# Substitutions in a nanobody designed against ribosomal protein uL23

The target was large ribosomal subunit protein uL23 from the Terrabacteria group.

Target sequence: MEARDILKRPVITELSSEQMAEQKYTFEVDTRANKTEVKNAVETIFGVKVEKVNIMNYKGKKKRVGRYTGLTNKRRKAVVTLAEGEIELFEM

Starting nanobody, numbered sequentially along the chain: QVQLVESGGGLVQAGGSLRLSCAASESISSFFVVGWFRQAPGPEREFVATISLVFDRTYYRNSVKGRFTISRDNAKNTVYLQMNNMKPEDTAVYYCAAGLRYPISRPEKFDYWGQGTQVTVSS

Predicted complex (target, then binder):
Amino acid sequence: MEARDILKRPVITELSSEQMAEQKYTFEVDTRANKTEVKNAVETIFGVKVEKVNIMNYKGKKKRVGRYTGLTNKRRKAVVTLAEGEIELFEM
Amino acid sequence: QVQLVESGGGLVQAGGSLRLSCAASESISSFFVVGWFRQAPGPEREFVATISLVFDRTYYRNSVKGRFTISRDNAKNTVYLQMNNMKPEDTAVYYCAAGLRYPISRPEKFDYWGQGTQVTVSS
């Protein structure tokens, strides 16, 4: 799985924005990605050194559409803590 | 050796439109980011617009939001900057840039640069 296939998008919330000051960055990642793949992808794409990766899994929510009931899509997020460097996630 | 060639510059009246093209010598999907910077008289190249090929997102300098649009055509290895409602302050040499790292707006972080194309907006 290529590095750019692992990171889907940055997650920008009030919490994740505060965490950037602590060199922690949150990404939505491929649901099959493990910690090692996320670490390697972030280091490759951004040219930084990753200290650790925490993975969070989100189940889909129940949703009714007409007579059909199903789950929304699963999501996987990773909080990446940098040992070295910084990441620019929006324009200045 | 990567080459970026800009075209589409020229003279336009205020309020007019112009479309810049940046042709790459290899697939633009080889880069993490491609975009446009400009330089008016002065030492610094100013961020205009970039497209992240990692996150498929566009970024714009505030003064051009709503007027300029960056886009790409992977089949032609080309990135475009559509410039509408142009103003005299848009007058500059416009540079195409590409990165193998993920910079958004910092010119010193981009790896490859074109030679530039002059854009002049007359009042």

All structures and binding outcomes described here were computed, and none rests on an affinity measurement.

## F55→L

The first design replaced F55, in the binder's CDR2, with leucine. Its parent, the best design so far, was the starting nanobody, which could not be placed reliably on the target, so F55 had no assignable partners. The substitution was predicted to weaken binding. Leucine kept the hydrophobic character without the ring, but this design also lacked a dependable pose and was set aside.

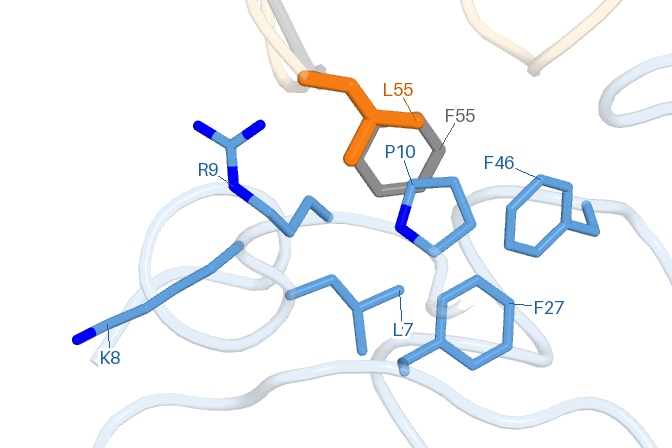
F55→L is shown with target L7–P10, F27 and F46, with the old side chain in gray, the new one in orange and target residues in blue. Throughout, dashed lines are the polar contacts of just the one model drawn; the discussion ignores those that don't recur across predictions.

## F55→Y/Y102→W

Here F55 gained a hydroxyl and Y102, in CDR3, became the larger tryptophan; neither had known contacts. The pair underperformed in silico. Both positions stayed aromatic, but the placement remained too uncertain to explain the loss.

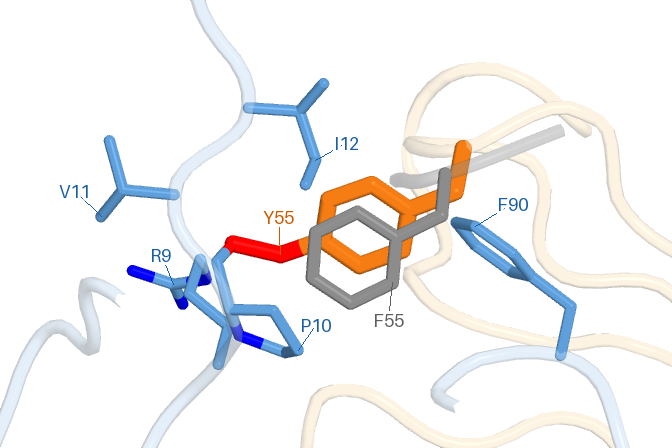
F55→Y is shown with target R9–I12 and F90, the old binder overlaid on the new pose.

## R101→K

R101 of CDR3, likewise without established partners, was exchanged for lysine, which keeps the positive charge on a smaller head group. Binding was predicted to diminish. No trustworthy interface emerged, and arginine was retained.

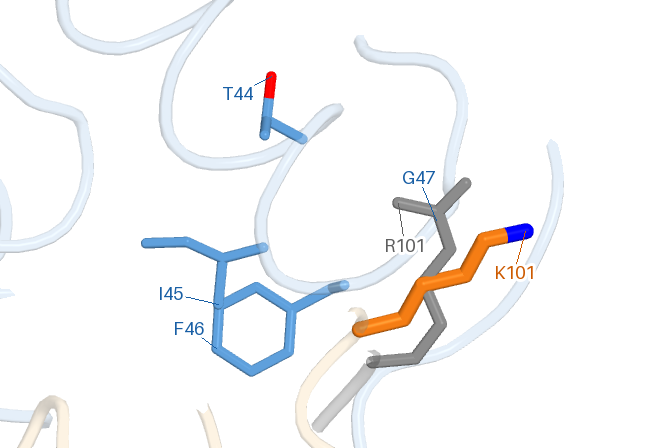
R101→K is shown beside target T44–G47.

## F31→N/S105→V

This design made F31 in CDR1 polar and S105 in CDR3 hydrophobic, again with no known contacts at either site. Together the substitutions were predicted to impair binding. Without a credible pose, the cause could not be traced.

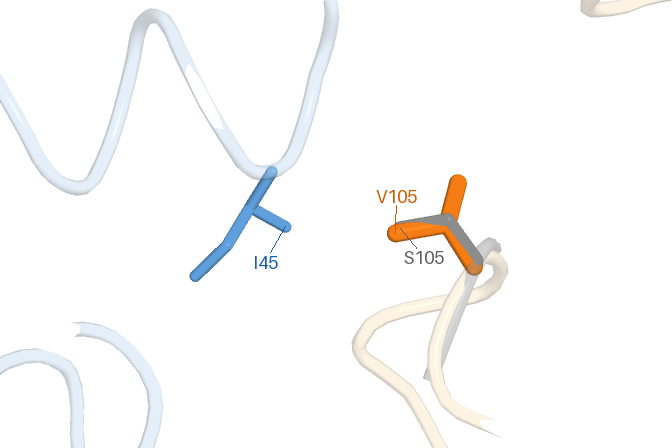
S105→V is shown with target I45, the old binder overlaid on the new pose.

## F55→D

Aspartate put a small, charged side chain in place of the binder's F55, whose partners were still undefined. The design underperformed the parent in silico. Its position on the target was unresolved, and it was discarded.

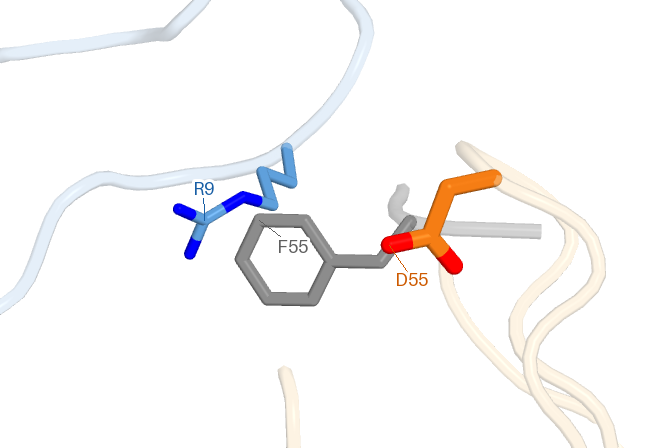
F55→D is shown with target R9, the old binder overlaid on the new pose.

## F55→I/Y102→I

The binder's F55 and Y102, neither with assignable contacts, both became branched aliphatic residues. Weaker binding was predicted. The model again settled on no convincing arrangement, so the starting nanobody remained the parent.

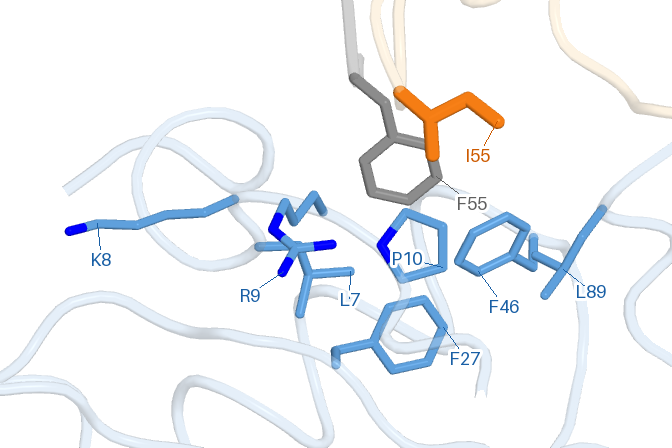
F55→I is shown with target L7–P10, F27, F46 and L89.

## S29→D/R57→L

S29 in CDR1 became aspartate and R57 in CDR2 became leucine, in a parent that offered no reliable contacts for either. This combination was predicted to improve binding, and it became the new parent.

For the first time, the nanobody took up a well-defined pose. The backbone of D29 hydrogen-bonded to target R4, and L57 rested against target P10. Leucine plausibly suited the nonpolar proline ring, and the shift toward negative charge may have eased the approach to the target's basic R4, K8 and R9. Neither substitution was tested alone, so the credit belonged to the pair.

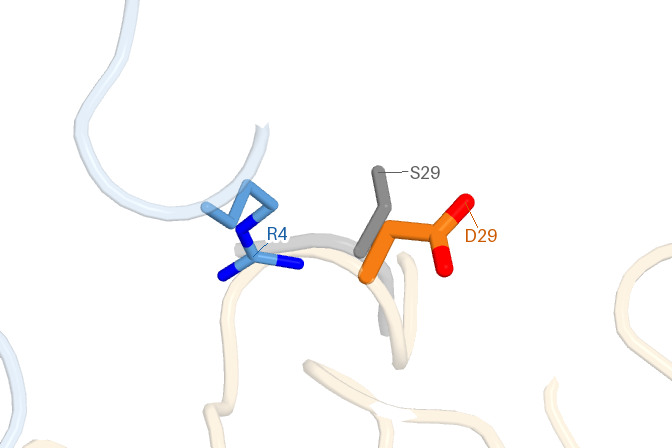
S29→D is shown beside target R4.

## F31→L/Y59→Q

In the new parent, F31 only grazed target R4, while Y59 of CDR2 lay against target F90. Changing them to leucine and glutamine was predicted to diminish binding sharply. The defined pose disappeared, and the design was dropped. Losing the aromatic contact with F90 may have contributed, although an effect of F31→L could not be excluded.

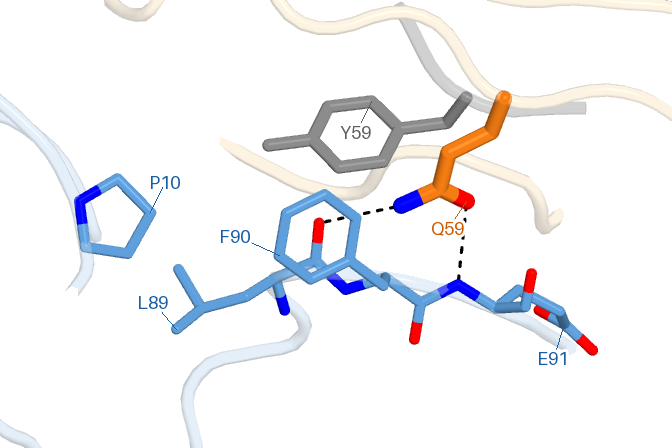
Y59→Q is shown with target P10 and L89–E91.

## Y102→W/I104→F

Both substitutions enlarged CDR3 side chains. Y102 had formed a backbone-to-backbone hydrogen bond with target I45 and packed against I45 and F46, at the end of a helix. I104 had hydrogen-bonded through its backbone to target E88 and lain against E88 and F90.

The design underperformed by a wide margin in silico and could no longer be placed with confidence. Extra bulk at either site might have pushed the loop beyond the reach of its backbone hydrogen bonds.

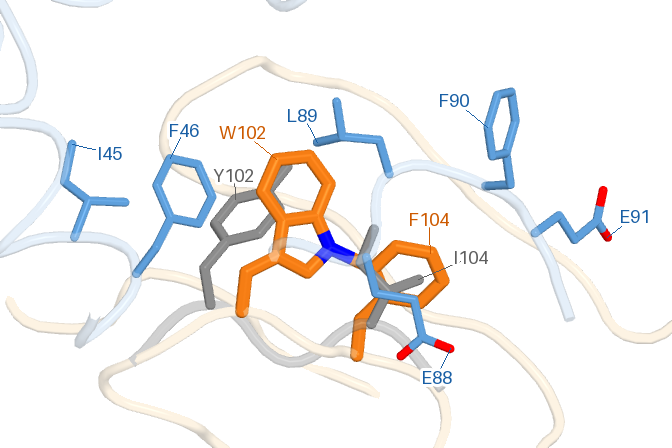
Y102→W and I104→F are shown with target I45, F46 and E88–E91.

## F55→W/I104→D

F55, here changed to tryptophan, had nestled among target L7, K8, R9, P10, F27 and F46. I104, changed to aspartate, had adjoined target E88 and F90. The pair was predicted to weaken binding severely, and no reliable pose survived. Tryptophan may have been too large for the F55 site, or aspartate may have been repelled by E88; the design could not distinguish these explanations.

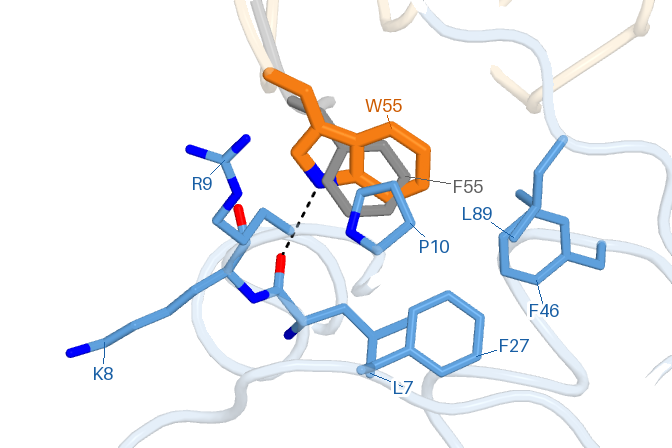
F55→W is shown with target L7–P10, F27, F46 and L89.

## L53→N/R101→K

L53 of CDR2, which brushed target R4, became asparagine, and R101, in slight contact with target I45 and G47, became lysine. The design outperformed its parent in silico and replaced it.

N53 still only skimmed R4, while K101 settled against G47. Elsewhere, the binder's I104 and framework F47 gained contact with target E91, the backbone of binder Y60 hydrogen-bonded to E91, and Y59 left target F90. These distant changes suggested a small repositioning of the whole nanobody.

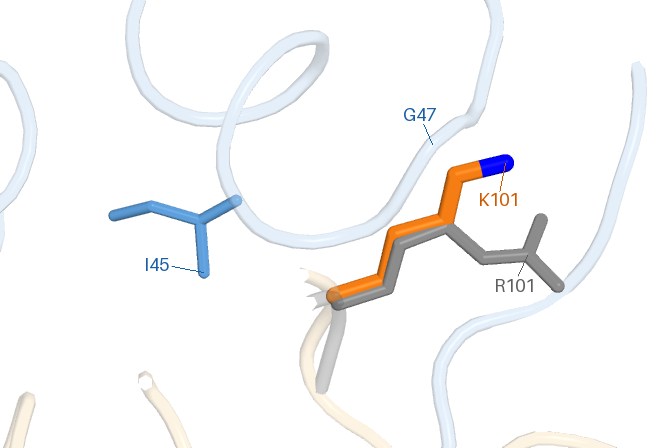
R101→K is shown with target I45 and G47.

## K101→R

Arginine was restored in place of the binder's K101, which had rested on target G47. Predicted binding was essentially unchanged, and the parent kept its lysine. R101 made only glancing contact with target T44, I45 and G47. Since the reversion cost nothing evident, L53→N was the likelier source of the preceding gain, though its marginal contact with R4 did not explain why.

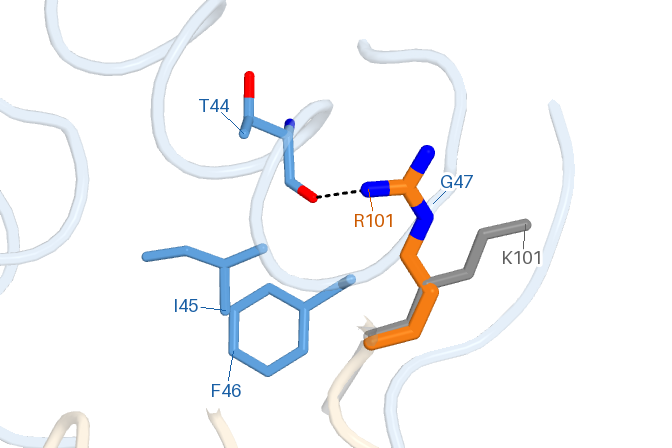
K101→R is shown with target T44–G47.

## F55→D/K101→Q

This design put aspartate at binder position 55, where phenylalanine had lain between target L7–P10, F27 and F46, and removed the charge of K101 beside target G47. It was predicted to impair binding greatly, and the pose became indeterminate. A carboxylate would be a poor match for a site lined with leucine, proline and aromatic rings. That inference agreed with the earlier loss for F55→D alone, but glutamine could also have played a part.

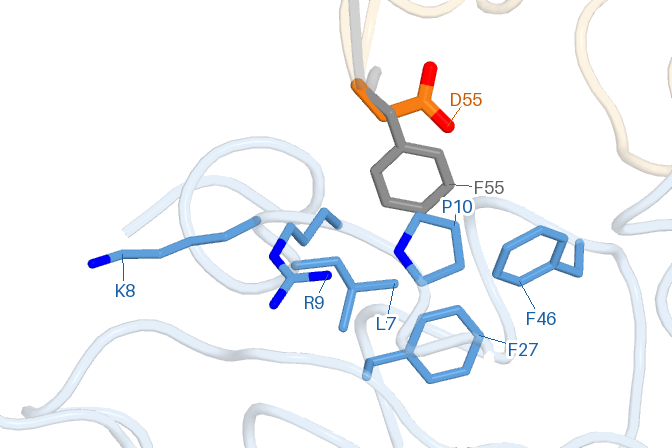
F55→D is shown with target L7–P10, F27 and F46, the variant overlaid on the earlier design's pose.

## P103→R

P103 of CDR3, which made scant contact with target E88, was replaced by arginine. This single substitution was predicted to boost binding substantially and was carried forward.

R103 hydrogen-bonded to the backbone of target F46. The binder's K101 gained a hydrogen bond to the backbone of target T44 and contact with F46, and N53 now packed against target R4, although Y60 lost its bond to E91. The last turn of a helix exposes carbonyl oxygens that favor positively charged donors, which probably suited both basic side chains. Removing proline may also have let the loop fit more closely.

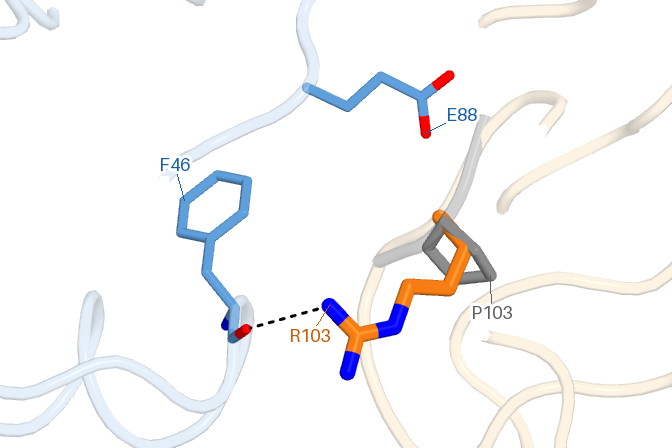
P103→R is shown with target F46 and E88.

## F32→K/Y102→R

F32 in CDR1 had covered target R4, T44 and I45, while Y102 had packed on target I45 and F46 and paired with the I45 backbone. With lysine and arginine in their places, predicted binding weakened markedly. The nanobody lost its defined placement, and the design was not kept. Both substitutions brought charge to the nonpolar surface around I45, and K32 may also have been repelled by R4, but their effects were not separated.

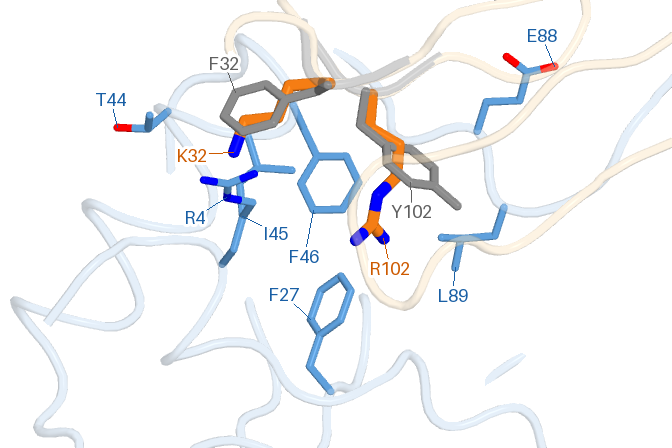
F32→K and Y102→R are shown with target R4, F27, T44–F46, E88 and L89, the variant overlaid on the earlier design's pose.

## I104→T

The binder's I104, by now lying along target E88, L89, F90 and E91 with a backbone hydrogen bond to E88, became the smaller, polar threonine. The design fell far short of the parent in silico and was discarded.

T104 hydrogen-bonded to E88 and packed against it, but no longer reached L89, F90 or E91. The binder's S105 lost its backbone bond to E88, and both S105 and F47 lost contact with E91, while Y59 returned to target F90. Isoleucine's hydrophobic bulk apparently held the target's C-terminal segment in a way that a polar contact could not.

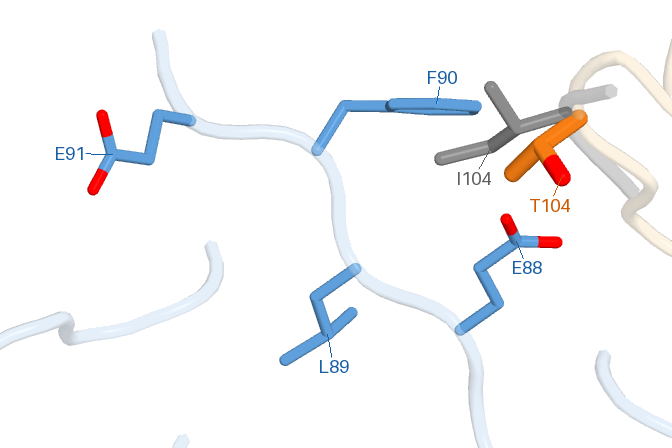
I104→T is shown with target E88–E91.

## K101→R

Arginine was tried again at binder position 101, where lysine now hydrogen-bonded to the backbone of target T44 and touched F46 and G47. It neither strengthened nor weakened predicted binding appreciably, and lysine stayed. R101 reproduced the same contacts, suggesting that either long, basic side chain could serve in this pose.

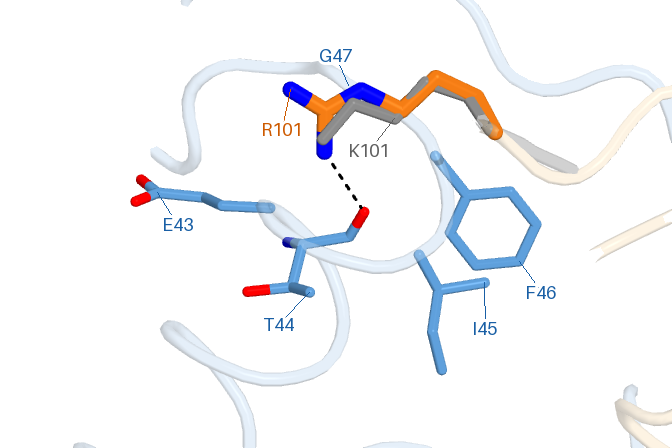
K101→R is shown with target E43–G47.

## The best design and what the target favors

The best design was the one obtained with P103→R, carrying S29→D/L53→N/R57→L/R101→K/P103→R in all. It greatly outperformed the starting nanobody in silico and had a confidently modelled interface.

Final sequence: QVQLVESGGGLVQAGGSLRLSCAASESIDSFFVVGWFRQAPGPEREFVATISNVFDLTYYRNSVKGRFTISRDNAKNTVYLQMNNMKPEDTAVYYCAAGLKYRISRPEKFDYWGQGTQVTVSS

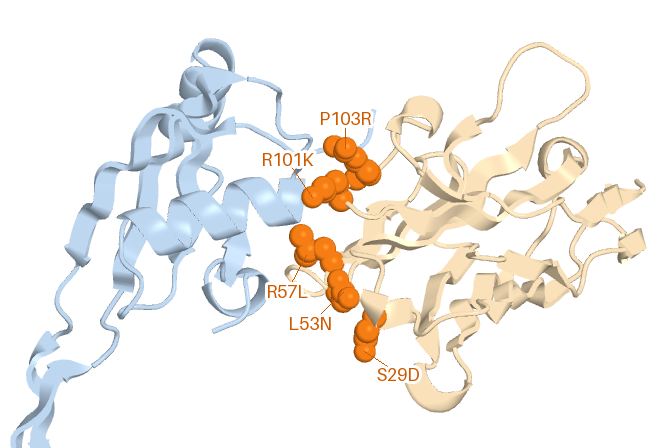
The final complex is shown with the target in pale blue, the binder in pale orange and the side chains that differ from the start as orange spheres.

The predictions favored phenylalanine at binder position 55, against target L7–P10, F27 and F46, and nonpolar cover for target I45 from F32, V54 and Y102. Every design that altered F55, F32 or Y102 fared worse, though F32 and Y102 were only changed alongside other residues. At the target's T44–F46 helix end, the models preferred basic hydrogen-bond donors: arginine at 103, and lysine or arginine at 101. Asparagine at 53, beside target R4, was also favored, as was the D29/L57 pair with which a defined pose first appeared.

Along the target's C-terminal segment, the predictions favored isoleucine at binder position 104, with the backbones of I104 and S105 bonded to E88. Salt bridges from binder R106 to target E86 and from framework K65 to target E91 complemented this acidic stretch, although neither was probed by substitution. The models argued against a small polar residue at 104 and, less conclusively, against larger rings at 55, 102 or 104 and charges in place of the aromatic side chains at 32, 55 and 102.